User: Which surface of Arabidopsis phosphatidylinositol 4-kinase gamma 6 (PI4KG6) is this nanobody to cover?

Target: GVEPIPVNGGLGGAYYFRDEKGQSVAIVKPTDEEPFAPNNPKGFVGKALGQPGLKPSVRVGETGFREVAAYLLDYDHFANVPPTALVKITHSVFNVNDGMDGNKSREKKKLVSSKIASFQKFVPHDFDASDHGTSSFPVASVHRIGILDIRILNTDRHGGNLLVKKLDDGGVGRFGQVELIPIDHGLCLPETLEDPYFEWIHWPQASIPFSEEELDYIQSLDPVKDCEMLRRELPMIREACLRVLVLCTVFLKEAAVFGLCLAEIGEMMTREFRAGEEEPSELEMLCIEAKRLTTEQDVLSP

Starting nanobody: EVQLVESGGGLVQPGGSLTLSCAASGFTFSEDYLAWYRQAPGKKRELVAGIYSGGSTVYMDSVKGRFTISRDNAKNSVYLQMNSLRAEDTAVYYCAAGYSWDSLYEEGFDYWGQGTLVTVSS

A model of the two together, with the target as the first chain:
Amino acid sequence: GVEPIPVNGGLGGAYYFRDEKGQSVAIVKPTDEEPFAPNNPKGFVGKALGQPGLKPSVRVGETGFREVAAYLLDYDHFANVPPTALVKITHSVFNVNDGMDGNKSREKKKLVSSKIASFQKFVPHDFDASDHGTSSFPVASVHRIGILDIRILNTDRHGGNLLVKKLDDGGVGRFGQVELIPIDHGLCLPETLEDPYFEWIHWPQASIPFSEEELDYIQSLDPVKDCEMLRRELPMIREACLRVLVLCTVFLKEAAVFGLCLAEIGEMMTREFRAGEEEPSELEMLCIEAKRLTTEQDVLSP
Amino acid sequence: EVQLVESGGGLVQPGGSLTLSCAASGFTFSEDYLAWYRQAPGKKRELVAGIYSGGSTVYMDSVKGRFTISRDNAKNSVYLQMNSLRAEDTAVYYCAAGYSWDSLYEEGFDYWGQGTLVTVSS
Repeated sequence: GVEPIPVNGGLGGAYYFRDEKGQSVAIVKPTDEEPFAPNNPKGFVGKALGQPGLKPSVRVGETGFREVAAYLLDYDHFANVPPTALVKITHSVFNVNDGMDGNKSREKKKLVSSKIASFQKFVPHDFDASDHGTSSFPVASVHRIGILDIRILNTDRHGGNLLVKKLDDGGVGRFGQVELIPIDHGLCLPETLEDPYFEWIHWPQASIPFSEEELDYIQSLDPVKDCEMLRRELPMIREACLRVLVLCTVFLKEAAVFGLCLAEIGEMMTREFRAGEEEPSELEMLCIEAKRLTTEQDVLSP
Repeated sequence: EVQLVESGGGLVQPGGSLTLSCAASGFTFSEDYLAWYRQAPGKKRELVAGIYSGGSTVYMDSVKGRFTISRDNAKNSVYLQMNSLRAEDTAVYYCAAGYSWDSLYEEGFDYWGQGTLVTVSS
């Protein structure tokens, strides 16, 4: 049908795919067009696929399966992540940089447009959370998105990654009600515990205790089953990523039972600066202590 | 210094078996995609088998059921068990580690071994 349109924002390659009427139906992000990847169309090149990227624990070329993982982990559409899949797709619109940095061996291929990419349903929306005040956002929506962000240790949850859609169908939502749609999960599930970025920590909704429904959802989570599902659906996902998922999910479940709210949990996962230096988070310190105790038991046995 | 070192190649009769080993030094590949490639004389290098971090495997069609790839992360090693060998399996076999989990991105491997020769001959 209609030619895809490159997306102007962001550091990587992204494309709106449109229907015959010119309406966007999907956003496509090729893995080799990410920041620092060889075919990045915006000049942010210089690394090979699999090298450390924008975040040291998220490798270049690996944000696409993370986008899909966030969707697959969003059981019952609880956080409202748009449908996302990893696809192999061929199109001439995709960028190819002709051997700029390593053209000695493979420059005979001048037009390779078949790529692995994330393919996400386009969600019509009115603005993002960075454009407007956040105090009117539904508590349940903030909580549900925050629960997902904690499980996946999202390092990039800022207002620009939350789409806002005004609700006016059937008289619902017209008077200040909005639907939040979380997007851009490519910097989740780092290979190690890293400093997350949860803008919602400072939002008033995050300080409200979890509802009974939210607590039931949290307690139903099973990180072992999560890992089994991800190994089946995304076999390229690295085991280090899965260990982070397990740690964060177990932490969430224990903290929620203890009675902590979303903001308190997020603060425990976030590193702090002291005298201009970054210090481990409380969660990181708990993991260090647990590891020390396990090592002491091994030394003291036999 | 970062190295991948293959071993286990040699001369074997048709129908025989060999086990190839590859050990890494200077880095830990427990999270990497690991693969065995081979190159017969006058032919392009081709993927034989690959194994993901979590243990899932892929094989080229001609070796399915005969070859088994495995990894031992504690020993920082990857293996290729080759059974029911045929003359057409004669090649130099290379171990590789890195990013590439799909043949579209073969150049994504960061590390390659020097190769070990397997000759299948009566």

Expert: The site combines the target's hydrophobic Phe65, Leu86, Ile116 and Met236 with loops bearing Arg59 and Arg238. Every structure and binding outcome here is computed, not measured. Numbering is sequential along each chain, not by antibody convention.

User: Does D102T/S103A/E106Y make this nanobody a better binder?

Expert: Yes, it is predicted to, and this candidate becomes the parent sequence. The starting nanobody has no reliable placement. Now Tyr106, in its CDR3 loop, rests against target Lys115 and Ile116 and hydrogen-bonds to the latter's backbone. Binder Thr102 only grazes the target, and Ala103 makes no lasting contact. An aromatic ring plausibly suits this strand better than glutamate, but no substitution is isolated.

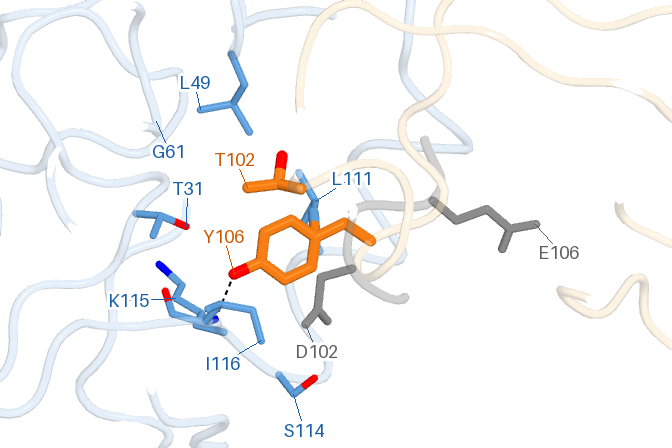
E106Y and D102T near target Thr31, Lys115 and Ile116, with the old binder overlaid on the new pose, old side chains gray, new ones orange and target residues blue. Dashes in these pictures mark polar contacts in a single prediction; some don't hold up in repeat predictions, and the text doesn't count them.

User: If S53Q/S100Y/W101N/T102Y were made, would you call the result stronger or weaker?

Expert: Weaker, by prediction, so the parent stays. Binder Trp101 lies against target Phe65, Leu86, Ile116 and Met236. The smaller, polar Asn101 no longer reaches Leu86 or Ile116. The pose shifts, with binder Tyr102 moving onto that patch, Tyr100 bonding to target Thr31 and Gln53 to the backbone of target Glu239. These gains may not repay losing the broad indole ring, though any of the substitutions could contribute.

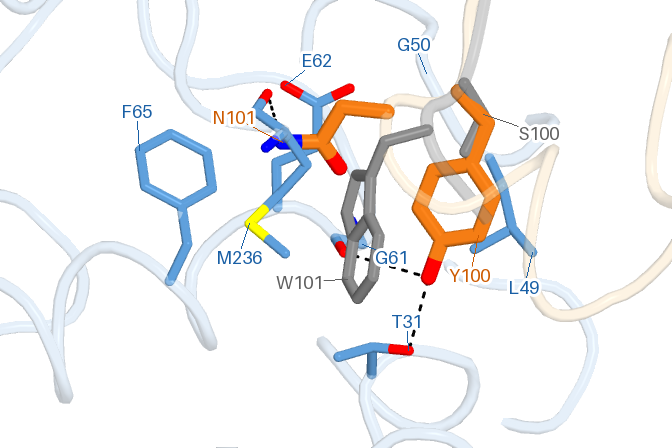
W101N and S100Y with target Thr31, Glu62, Phe65 and Met236.

User: I'm thinking about F29V/A103S. Worth it?

Expert: Probably not; binding is predicted to fall, with some doubt, and the parent is kept. Neither binder position, 29 in CDR1 or 103 in CDR3, holds a contact before or after, so the interface offers no explanation.

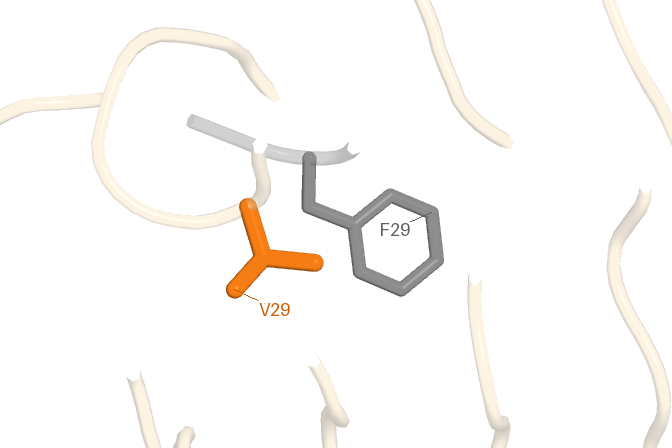
F29V, with no target residue close enough to draw.

User: Does F29V/A103E/Y106E make it a better binder?

Expert: No, it is predicted to be far worse and is dropped. No dependable pose remains. Removing binder Tyr106 from target Lys115 and Ile116 is a likely cause, since the similarly unplaced starting nanobody also has Glu106. The added charge at binder position 103, or Val29, may matter too.

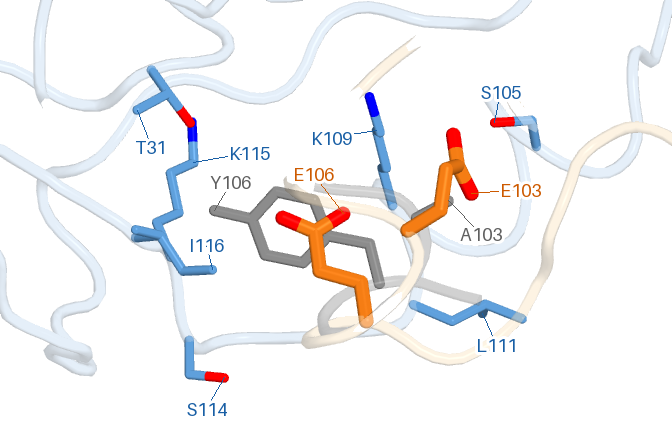
Y106E and A103E with target Lys109, Leu111, Lys115 and Ile116.

User: With F29V/E31D/D32N/A103S, would binding be stronger or weaker?

Expert: Stronger in the predictions, making this the parent sequence. In CDR1, Asp31 keeps the bond that Glu31's backbone makes to target Arg238, while Asn32 brushes target Arg59 and Arg238, which Asp32 does not steadily reach. Binder Tyr33 gains packing against target Met236, and binder Ser53 bonds to the backbones of target Met236 and Ile237. Since F29V/A103S alone looks unfavorable, E31D/D32N may help by seating the nanobody against this loop.

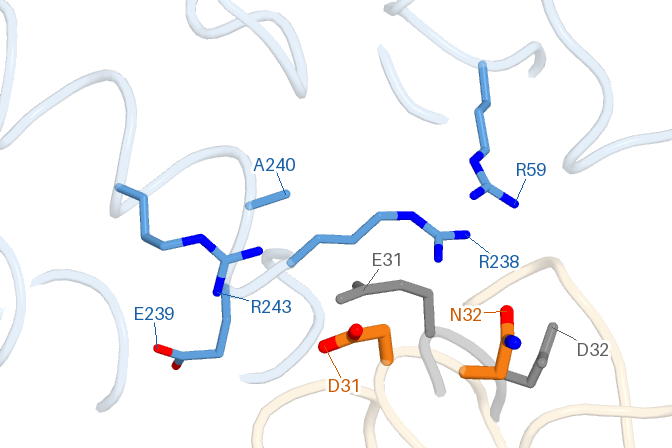
E31D and D32N with target Arg59, Arg238 and Glu239.

User: Is M60A/S103T/L104F worth making?

Expert: Not for binding; no change is expected, and the parent stands. Framework position 60 and CDR3 positions 103 and 104 have no stable contact either way. Binder Asp31 trades its backbone bond to target Arg238 for a salt bridge, while binder Ser53 loses its bond to target Met236, perhaps an even exchange.

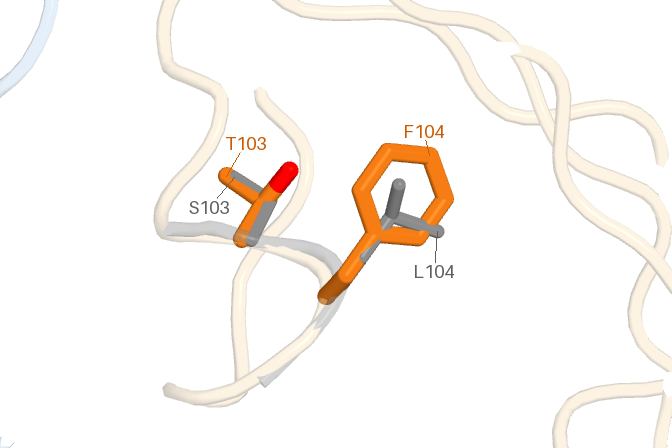
S103T and L104F, with no target residue within drawing range.

User: Does L34M/M60A/L104F improve the binder?

Expert: No, predicted binding is no different, so it is not kept. None of these residues, old or new, engages the target. Elsewhere, binder Asn32 gains a hydrogen bond to target Arg59, while binder Tyr33 loses its packing against target Met236 and Arg238.

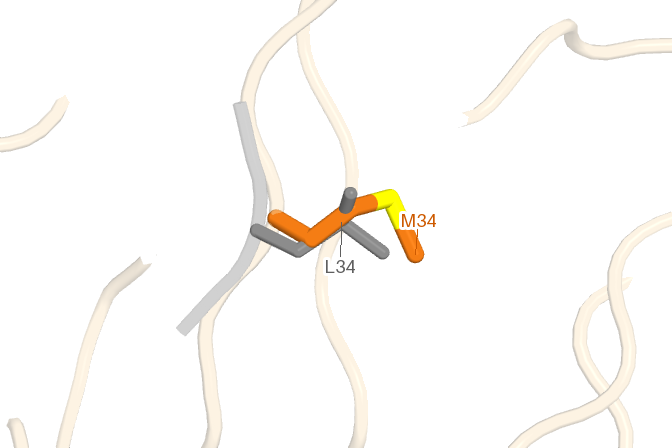
L34M, with no target residue near enough to show.

User: If Y33E/Y99E/S100L were made, would the result be stronger or weaker?

Expert: Much weaker, as modelled, and the parent remains. Binder Tyr33 lies against target Met236 and Arg238 and bonds to the former's backbone, while binder Tyr99 and Ser100 meet target Gly50 and Leu49, respectively. The candidate has no credible pose. Glutamates might seem suited to the nearby arginines, but they cannot reproduce ring packing. Which substitution does the damage is unresolved.

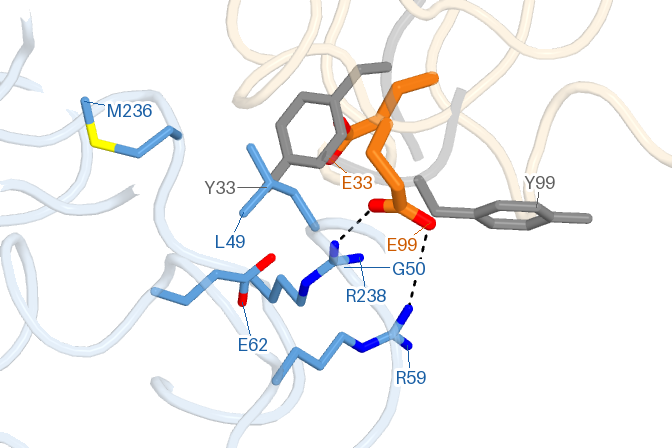
Y99E and Y33E with target Gly50, Arg59, Met236 and Arg238.

User: I'm considering M60A/L104F/G108S. Worth it?

Expert: Not for binding, which is expected to stay level, so the parent is unchanged. CDR3 position 108, like the other two, stays out of steady contact. Binder Tyr106 gains a hydrogen bond to target Thr31, but binder Ser53 loses its bonds to target Met236 and Ile237.

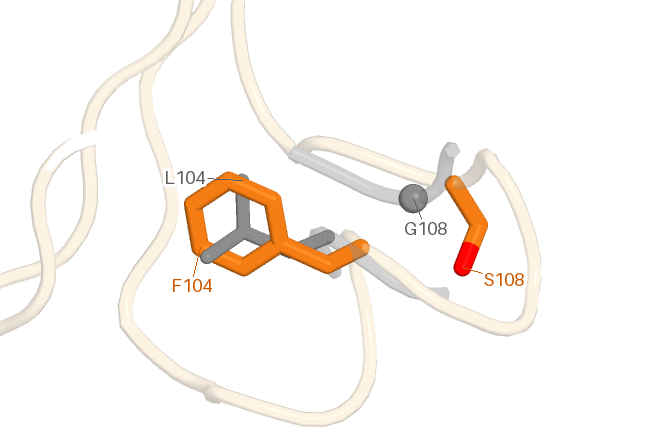
G108S and L104F, with no target residue close enough to draw.

User: Does D31E/N32D/L104F make a better binder?

Expert: No, it is predicted to be about the same and is set aside. Binder Glu31 keeps the backbone bond to target Arg238, and Phe104 makes no firm contact. Binder Asp32 turns a light touch into salt bridges with target Arg59 and Arg238, but binder Ser53 loses its backbone partners. Pairing charges costs them hydration, which may limit the benefit. The neutral reversal also weakens the case for E31D/D32N.

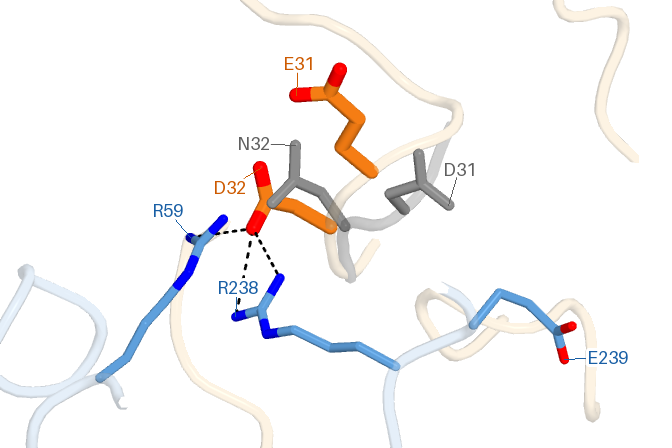
D31E and N32D with target Arg59, Arg238 and Glu239.

User: Would S103A alone give a stronger or weaker binder?

Expert: Slightly stronger, by prediction, and it becomes the parent sequence. Neither side chain holds on to the target, and binder Glu107 loses a salt bridge to target Lys110, so these contacts do not explain the gain. Alanine may favor a useful CDR3 shape, consistent with the probable decline for F29V/A103S.

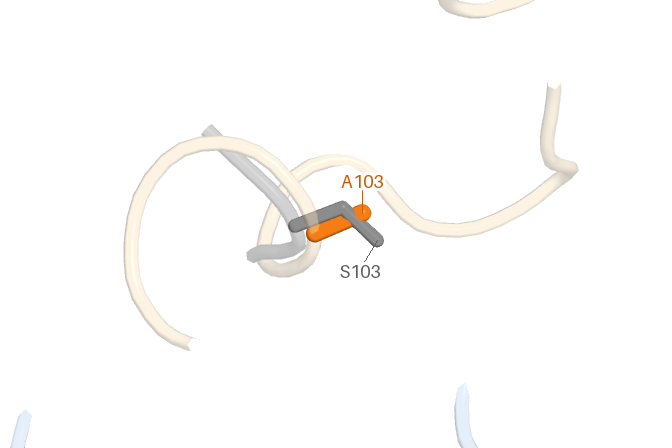
S103A, with no target residue within drawing range.

User: What about D31E/N32D/M60A? Worth it?

Expert: Not for binding; no change is predicted, and the parent holds. In this parent, Asp31 bonds to the backbones of target Glu239 and Ala240, and Asn32 bonds to target Arg59. The candidate's Glu31 instead bonds through its backbone to target Arg238, and its Asp32 pairs with both arginines. Binder position 60 remains uninvolved. This polar edge seems to accept either arrangement.

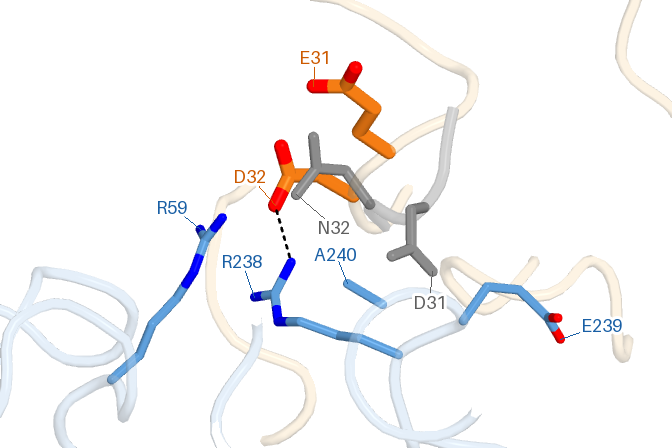
D31E and N32D with target Arg59, Arg238, Glu239 and Ala240.

User: Does Y99E by itself make the binder better?

Expert: No, computed binding is no different, so the tyrosine stays. Binder Tyr99 rests on target Gly50 and Arg59; Glu99 gives up that packing, and its backbone bond moves from target Arg59 to Arg238. This ring appears dispensable, which points to Y33E, S100L or the combination as the cause of that candidate's collapse.

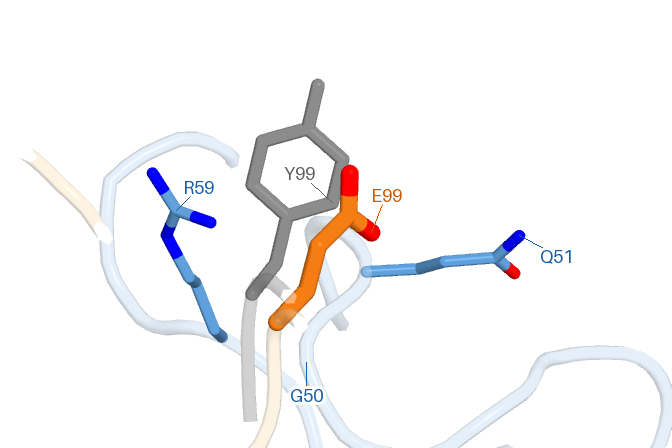
Y99E with target Gly50, Gln51 and Arg59.

User: If V58I were made, would you call it stronger or weaker?

Expert: Neither; predicted binding is comparable, and the parent is retained. Neither side chain at this CDR2 position steadily meets the target. Binder Trp101 and Tyr106 pick up target Leu86 and Leu111, respectively, while binder Glu107 approaches the target's own Glu107, a possible offsetting repulsion.

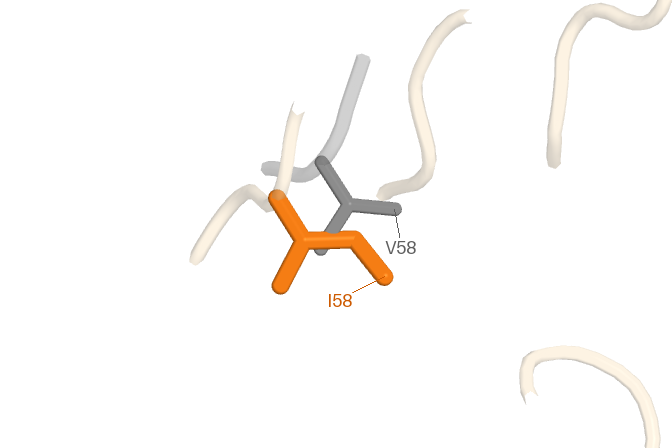
V58I, with no target residue near enough to show.

User: Which candidate is best overall?

Expert: The one carrying F29V/E31D/D32N/D102T/S103A/E106Y. It is predicted to bind far better than the start, with moderate confidence in its interface.

Its sequence: EVQLVESGGGLVQPGGSLTLSCAASGFTVSDNYLAWYRQAPGKKRELVAGIYSGGSTVYMDSVKGRFTISRDNAKNSVYLQMNSLRAEDTAVYYCAAGYSWTALYYEGFDYWGQGTLVTVSS

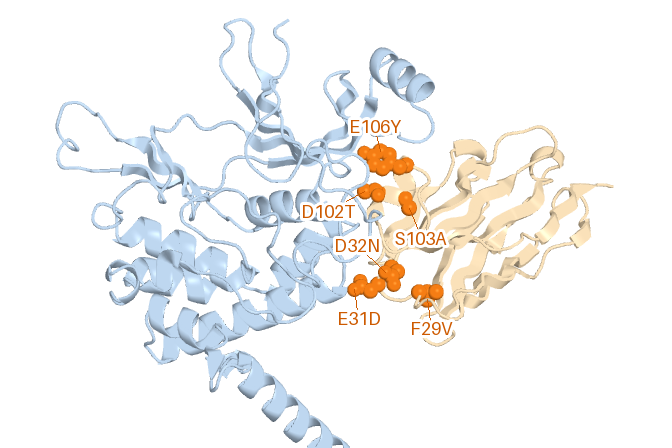
The whole final complex, with the target pale blue, the binder pale orange and side chains that differ from the start as orange spheres.

User: So what does this target want from a binder?

Expert: The predictions favor aromatic side chains in CDR3: Trp101 against target Phe65, Ile116 and Met236, and Tyr105 and Tyr106 on target Ile116, with Tyr106 also bonding to its backbone. Binder Tyr33, Tyr52 and Ser53 cover the target loop from Pro235 to Arg238, combining ring packing with hydrogen bonds to its backbone.

At the polar edge, binder positions 31 and 32 accept either Asp with Asn or Glu with Asp. Alanine is slightly preferred over serine at 103, while the substitutions tried at 34, 58, 60, 104 and 108, and Y99E alone, make little predicted difference.

The predictions argue against trading binder Tyr33, Trp101 or Tyr106 for smaller polar or acidic residues, though each warning comes from a candidate with several substitutions.